# Tuning a helical minibinder against a DUF7222 domain-containing protein

The starting design is a 66-residue minibinder that rests its first and third helices against a DUF7222 domain-containing protein.

Target sequence: MTTTTTKHVHTILNKEFCTGELKDIVNHGMSAGVSGFIYSSELHDCFESNTEVIMDYLDDMADQLGDEPNGYRMVLNSMERRGIEFDSLQVFKEQAVWMYVECIAMDLLLSIGEEY

Starting design: NEEKRKIRRAIKLVEKQIADDPESRKEFEKLSEELLNAPVDSISALFEAYFYILDFLYLYEKRKAQ

This is the structural model for those sequences.
């Protein structure tokens, strides 16, 4: 059976992660070098390929909660809270991808009943 | 429901990580009360809650690293 030493492969934005990588993403984000599987050039391509999906999803969340459409503001507020400076549009795009990935990673971990 | 269960589990995850820091526990209690009292009847509401939890975890880790 595939349950003992098998790698549970999770897909986020068409990239594959094992459960251990999801835990690292949740606990440390990309600043700890854990995201070595996603290099800066790959983040660029990832955002360009998924911009509409990511931003529509963030905007849909704001709309569904009855607030003004603030998906972009949610990312900007999170960057400010984390102390990440908005030096360029590229920095914003990379952070939006990472924050989306972090949310999905959290949801995946909680969905499979992983004891943390 | 399943969304609220996930929020409770995420809260427990954070509580374990900050157990040794009374200041952080006090701060997180305020956030966790807000998260538990808010209606979570959609995926978007769940993900918004994740945003706040992940931001808290990030800041906690950053402070501990200093």

Helix 3 provides most of the interface. Its Phe47, Tyr50, Phe51 and Leu54 cover a largely hydrophobic target surface that includes Met61, Met99, Cys103 and Met106, while its Asp55 pairs with target Arg82. On helix 1, Lys6 forms a salt bridge with target Asp107.

Every structure and binding effect described here is predicted by computation, not measured. Each mutant changes the binder and is compared with the best design so far, which it replaces only by coming out ahead.

## The rim and center of helix 3

What do Y52R and E61R do to the starting design?

Result: Predicted affinity increases, and both mutations are kept. Binder Glu61 only grazes target Asn27 and His28, whereas Arg61 lies against both and hydrogen-bonds to their backbone. Arginine can donate hydrogen bonds to carbonyls, which glutamate cannot. Binder position 52 goes from no steady contact to brushing target Arg81, so Arg61 seems the likelier contributor.

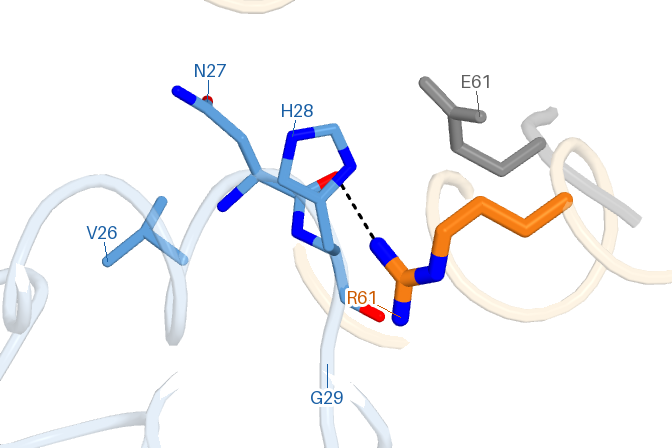
E61R near target Val26, Asn27, His28 and Gly29, with the old side chain gray, the new one orange and target residues blue. The close-ups each come from a single predicted structure, whose polar contacts are dashed; only those that persist from model to model count as bonds in the text.

How does the design respond to L13V, E48L and L54F?

Result: This mutant is a better predicted binder and becomes the best design so far. Binder Phe54 keeps leucine's contacts with target Glu102, Cys103 and Met106 and also reaches Val26. Leu48 rests on target Gln64 and Leu65, where glutamate had come to contribute little. Val13 shifts from target Val26 to Met106 and Tyr116, and binder Gln17 gains a hydrogen bond to the Val26 backbone. Fuller nonpolar packing plausibly outweighs the few contacts lost.

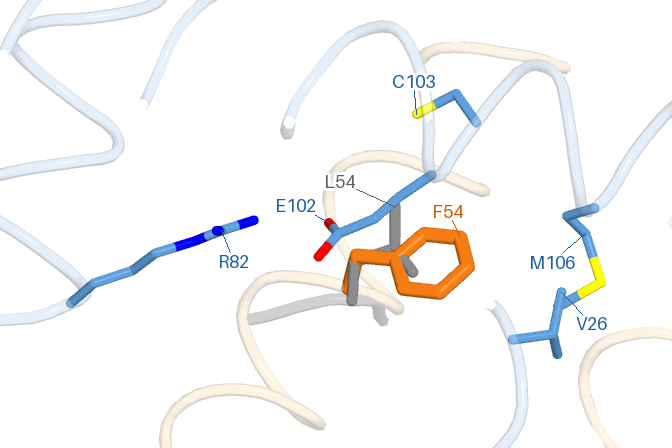
L54F among target Val26, Arg82, Glu102, Cys103 and Met106.

What follows from S44P, F51L and F54L?

Result: Predicted binding is about the same, so these mutations are not kept. The smaller leucines cover less: binder Leu51 retains only target Met61 and Met99, and Leu54 loses Val26. Binder Pro44 adds target Gln64 to serine's Asp60 contact, and helix 1 trades some contacts for others. Gains and losses may cancel.

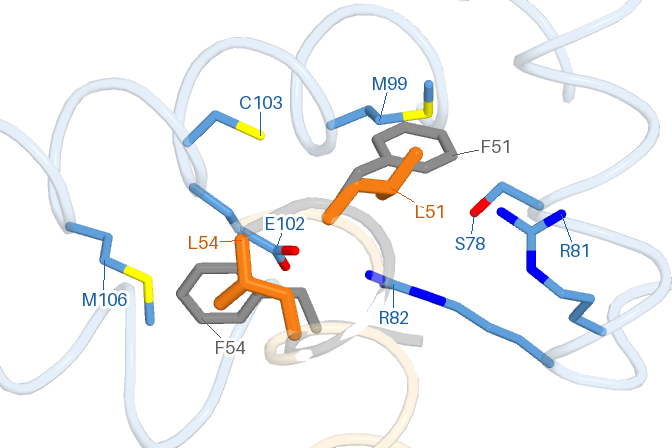
F51L and F54L beside target Arg82, Met99, Glu102, Cys103 and Met106.

What happens with F54I and D55R?

Result: The mutant falls far behind in the prediction, with no reliable placement on the target. Binder Asp55 hydrogen-bonds to target Ser78 and forms salt bridges with Arg81 and Arg82, so arginine here would probably be repelled. Isoleucine, branched near the backbone, may also fill the Phe54 site poorly.

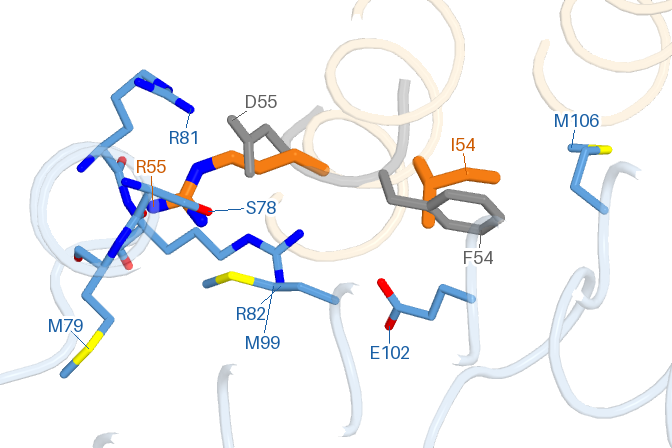
F54I and D55R laid onto the earlier design's pose, near target Ser78, Arg81, Arg82 and Met106.

## Contacts across both helices

How do K6G and L48V fare together?

Result: Predicted affinity decreases sharply. Binder Lys6 provides a salt bridge to target Asp107, a hydrogen bond to Ser111 and packing on Leu110, while glycine barely reaches Leu110. Val48 keeps leucine's contacts with target Gln64 and Leu65 and adds Met61. The missing lysine is therefore the likelier cause, and glycine may also loosen the helix.

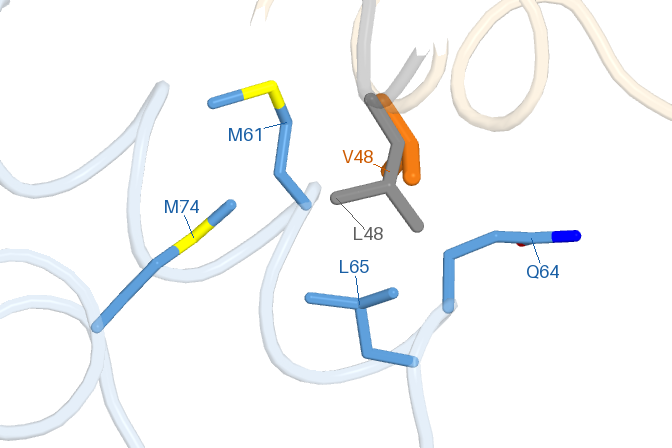
L48V beside target Met61, Gln64, Leu65 and Met74.

What is the effect of F47L and F54Y?

Result: The pair is predicted to weaken binding greatly, and the complex becomes too uncertain to read contacts from. Binder Phe47 spans target Tyr57, Ile104 and Asp107, a reach leucine may lack. Tyrosine adds a hydroxyl to the Phe54 ring, which could be costly to bury near target Val26 and Met106.

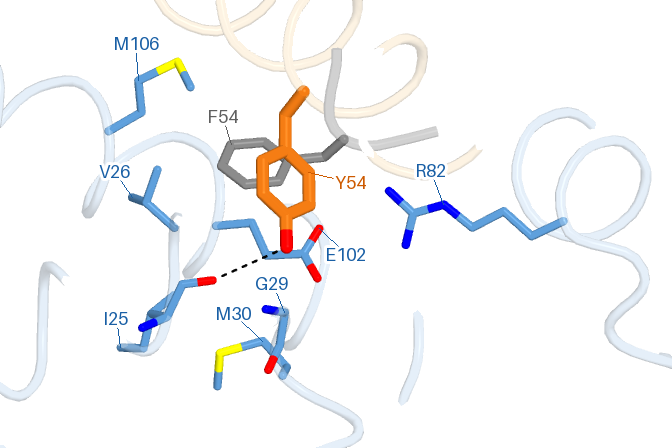
F54Y with target Ile25, Val26, Met30, Glu102 and Met106 around it.

Where do R9D, V13T and K62R leave the design?

Result: It is a poorer predicted binder. Binder Arg9 lies along target Leu110, which the short, charged Asp9 hardly touches. Thr13 resembles valine in shape but is more polar, and keeps target Tyr116 while losing Met106. Arg62, like lysine, only skims target Arg82 and Gly83. Thinner nonpolar contact from helix 1 is a plausible explanation.

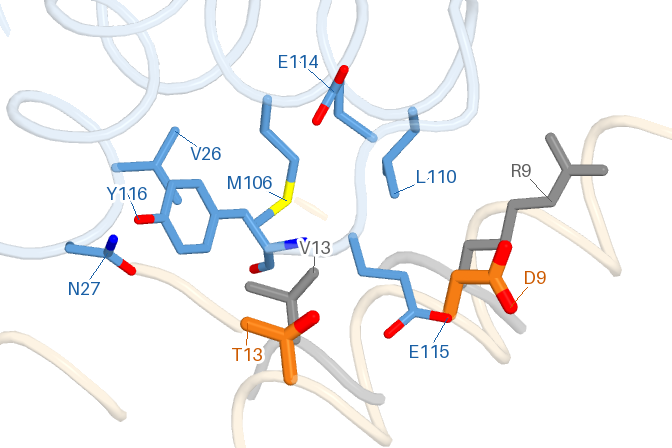
R9D and V13T near target Met106, Leu110, Glu114 and Tyr116.

What comes of S42T, L48Y and F54E?

Result: The mutant comes out far behind in the prediction. Of the Phe54 contacts, binder Glu54 retains only target Met106, and it sets a negative charge beside Glu102, probably the main penalty. Tyr48 keeps target Leu65 but loses Gln64, while Thr42 preserves serine's hydrogen bond to Gln64. Helix 1 also loses packing on target Met106, despite gaining a salt bridge to Glu115.

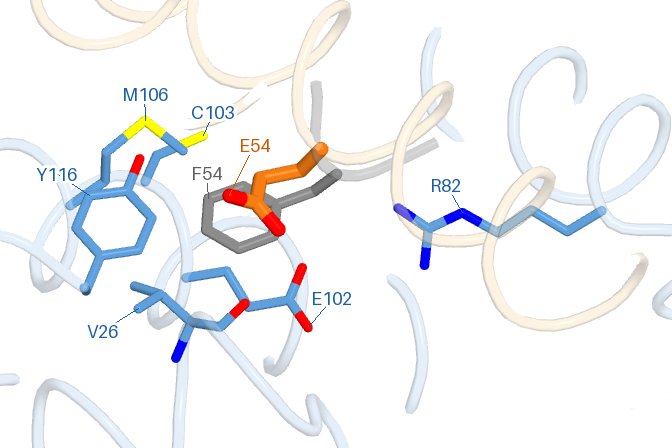
F54E amid target Val26, Arg82, Glu102, Cys103 and Met106.

How do A10V, V13L and D55S affect the interface?

Result: There is a large decrease in predicted affinity. Binder Ser55 only brushes target Ser78 and Arg82, and a neutral side chain cannot replace aspartate's salt bridges. Val10 touches target Met106 as alanine does, but Leu13 keeps only Tyr116, and binder Gln17 loses its bond to the target Val26 backbone. Both lost charge pairing and a shifted helix 1 could matter.

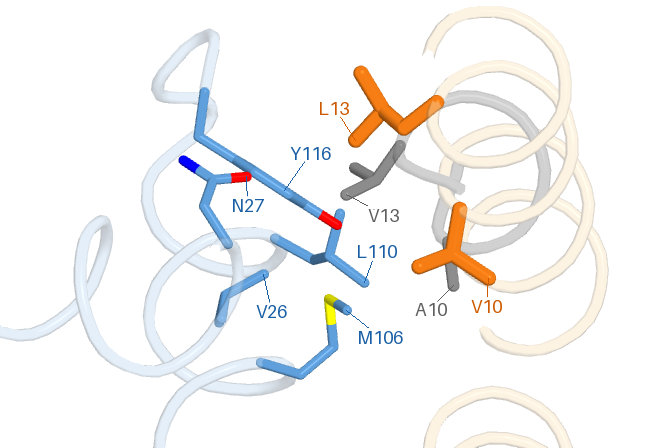
V13L and A10V facing target Val26, Met106, Leu110 and Tyr116.

What about V13H with L46R?

Result: This is a much poorer predicted binder, with no dependable bound arrangement. Histidine is bulkier and more polar than binder Val13 and may not fit against target Met106 and Tyr116. Binder Leu46 scarcely meets target Asp107, so its contacts say little about the arginine, which might instead disturb the binder's own fold.

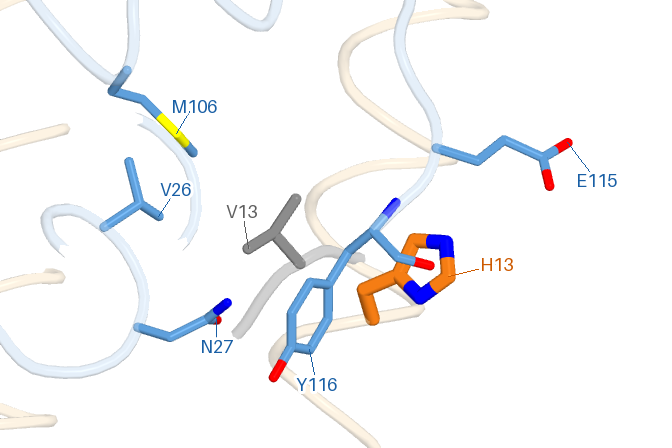
V13H near target Val26, Met106, Glu115 and Tyr116.

## The target-facing side of helix 3 and its neighbors

What do L46F, L48K and F51Q bring?

Result: Predicted binding weakens greatly, and no convincing complex emerges. Binder Phe51 sits among target Met61, Met74, Ser78, Met99 and Cys103, mostly nonpolar surroundings that would offer glutamine few hydrogen-bond partners. Lys48 puts a charge where leucine covers target Leu65. Binder position 46 has too little contact to explain phenylalanine's part.

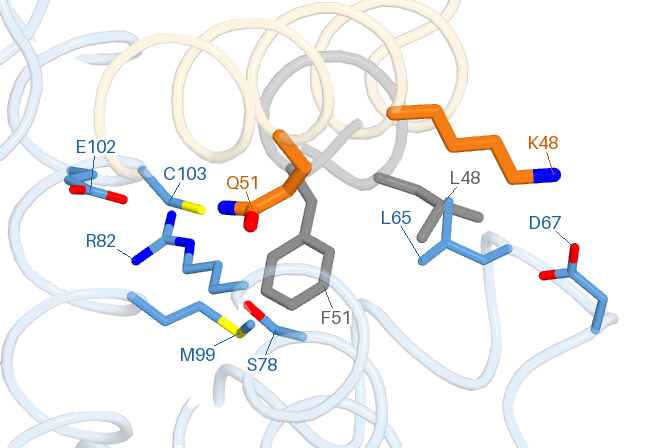
F51Q and L48K with target Leu65, Ser78, Met99 and Cys103.

How does a mutant carrying Q17D, F47V and Y58P compare?

Result: It trails far behind in the prediction, and its position on the target is unresolved. Aspartate is shorter than binder Gln17 and lacks the amide that bonds to target Val26 and Asn27. Valine offers much less surface than Phe47. Proline removes the Tyr58 ring from target Arg82 and Ile84 and tends to break helices. Any of these could be responsible.

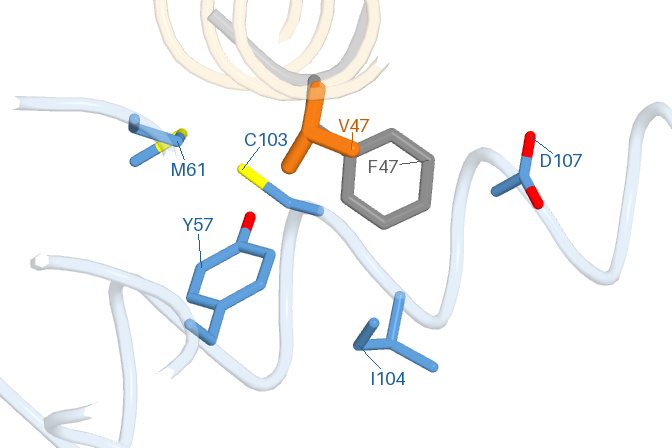
F47V laid onto the earlier design's pose, beside target Tyr57, Met61, Ile104 and Asp107.

What happens when F54E, D55K and L59I are combined?

Result: Predicted affinity drops steeply, leaving no trustworthy pose. Binder Glu54 would again face target Glu102, and Lys55 would face Arg81 and Arg82 in place of aspartate. Like charges at neighboring sites seem a likelier cause than the milder replacement of binder Leu59, which rests on target Arg82.

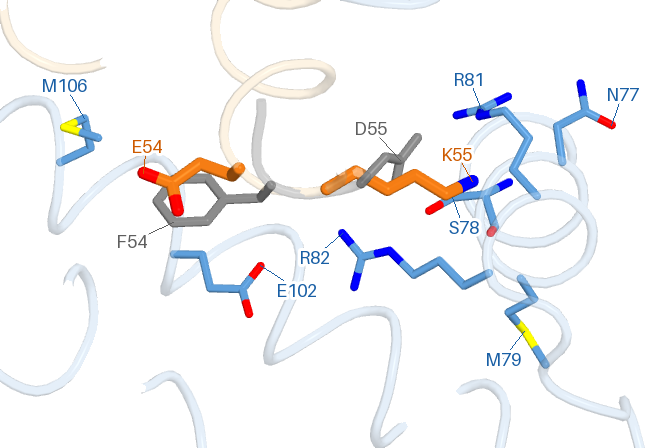
F54E and D55K laid onto the earlier design's pose, near target Arg81, Arg82, Glu102 and Met106.

What is the outcome of L48Q, Y50K and L59F?

Result: The mutant is a far poorer predicted binder and cannot be placed with confidence. Binder Tyr50 covers target Cys103, Met106, Asp107 and Leu110 and hydrogen-bonds to Asp107. Lysine might pair with that aspartate but lacks the ring's broad surface. Gln48 makes the contact with target Leu65 more polar, while the effect of binder Phe59 beside target Arg82 cannot be separated out.

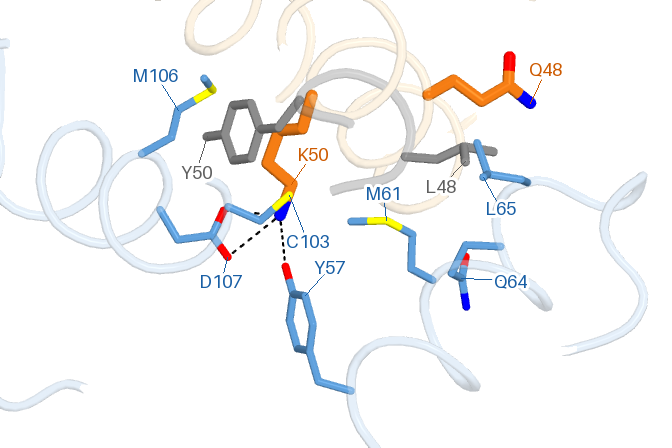
Y50K and L48Q with target Gln64, Leu65, Cys103, Met106 and Asp107.

## Around target Leu110, Met61 and Arg82

How do R9V and D55T change things?

Result: They are predicted to weaken binding severely, and the binding mode is uncertain. Threonine lacks the charge that binder Asp55 offers target Arg81 and Arg82. Valine may be too short to lie on target Leu110 as Arg9 does. Both newcomers also branch near the backbone, which helices tend to disfavor.

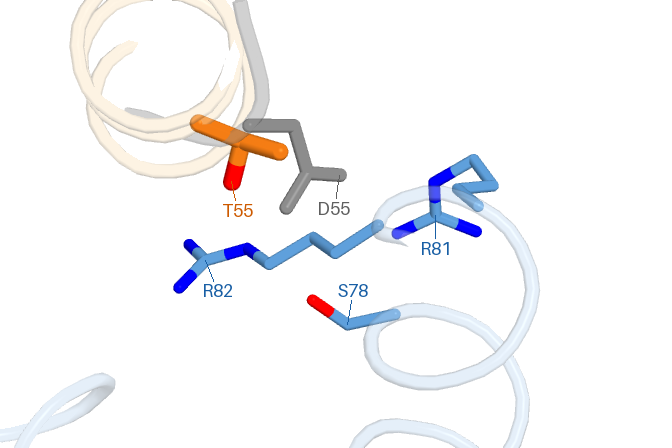
D55T laid onto the earlier design's pose, next to target Ser78, Arg81 and Arg82.

What do V13A, F47Y and Y58W do?

Result: The prediction puts this mutant far behind. Binder Tyr47 keeps phenylalanine's contacts and adds target Met61 and a hydrogen bond to Asp107. However, Ala13 loses target Met106, Trp58 keeps Arg82 but loses Ile84, and binder Gln17 and Ser42 each lose a hydrogen bond. These losses, perhaps with the cost of burying a hydroxyl, appear to outweigh the new bond.

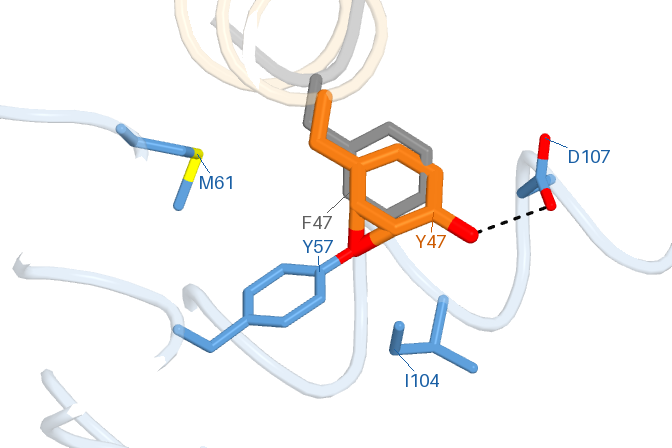
F47Y among target Tyr57, Met61, Ile104 and Asp107.

How does the design fare with R9M, F51L and L59F?

Result: Predicted affinity increases, and these mutations are kept. Binder Met9 lies on target Leu110 as arginine did, but without a charge. Phe59 takes over leucine's contact with target Arg82. Leu51 keeps target Met61, Met99 and Cys103 while giving up Met74 and Ser78. Binder Phe47 gains target Met61, though Asp55 loses its bond to Ser78 and Tyr58 leaves Ile84. The contacts do not clearly explain the gain, and no single mutation can be credited.

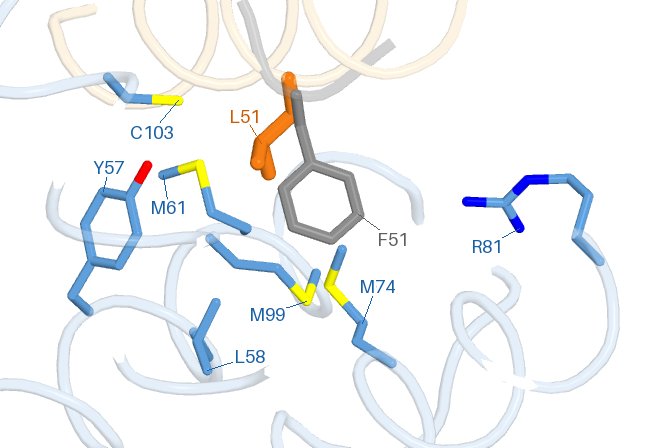
F51L surrounded by target Tyr57, Met61, Met74, Met99 and Cys103.

## The whole interface

The best design overall carries R9M, L13V, E48L, F51L, Y52R, L54F, L59F and E61R. It is a far better predicted binder than the start, with a confidently modelled interface.

Final design: NEEKRKIRMAIKVVEKQIADDPESRKEFEKLSEELLNAPVDSISALFLAYLRIFDFLYFYRKRKAQ

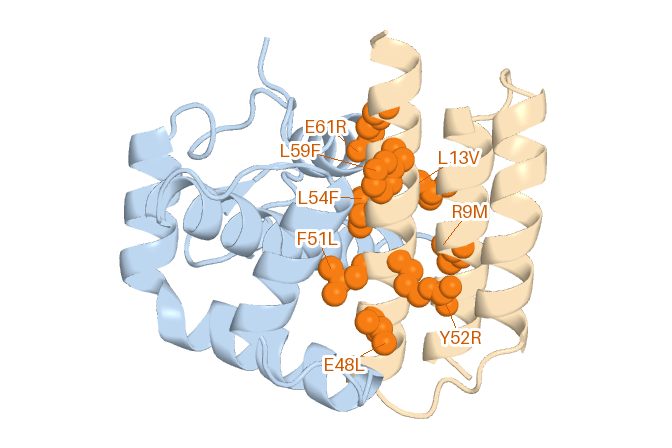
The final complex, with the target pale blue, the binder pale orange and side chains that differ from the start as orange spheres.

What does this target want from a binder?

Because mutations came in groups, single-position preferences are inferences. The predictions favor a hydrophobic face on binder helix 3: Phe47 and Tyr50 around target Asp107, leucine at 48, leucine or phenylalanine at 51 against target Met61 and Met99, and phenylalanine or perhaps leucine at 54 against target Met106. On helix 1, they favor valine at 13 and a long side chain such as methionine at 9.

Around this core, they favor matched polar partners: binder Lys6 for target Asp107, Asp55 for target Arg81 and Arg82, and Gln17 and Arg61 for the target backbone near Asn27. Binder Tyr58 and Phe59 add packing on target Arg82.

The predictions argue against replacing binder Asp55, stripping away Lys6, shrinking the rings at 47 and 50, putting polar side chains at 13, 48, 51 or 54, or placing proline at 58 within the helix.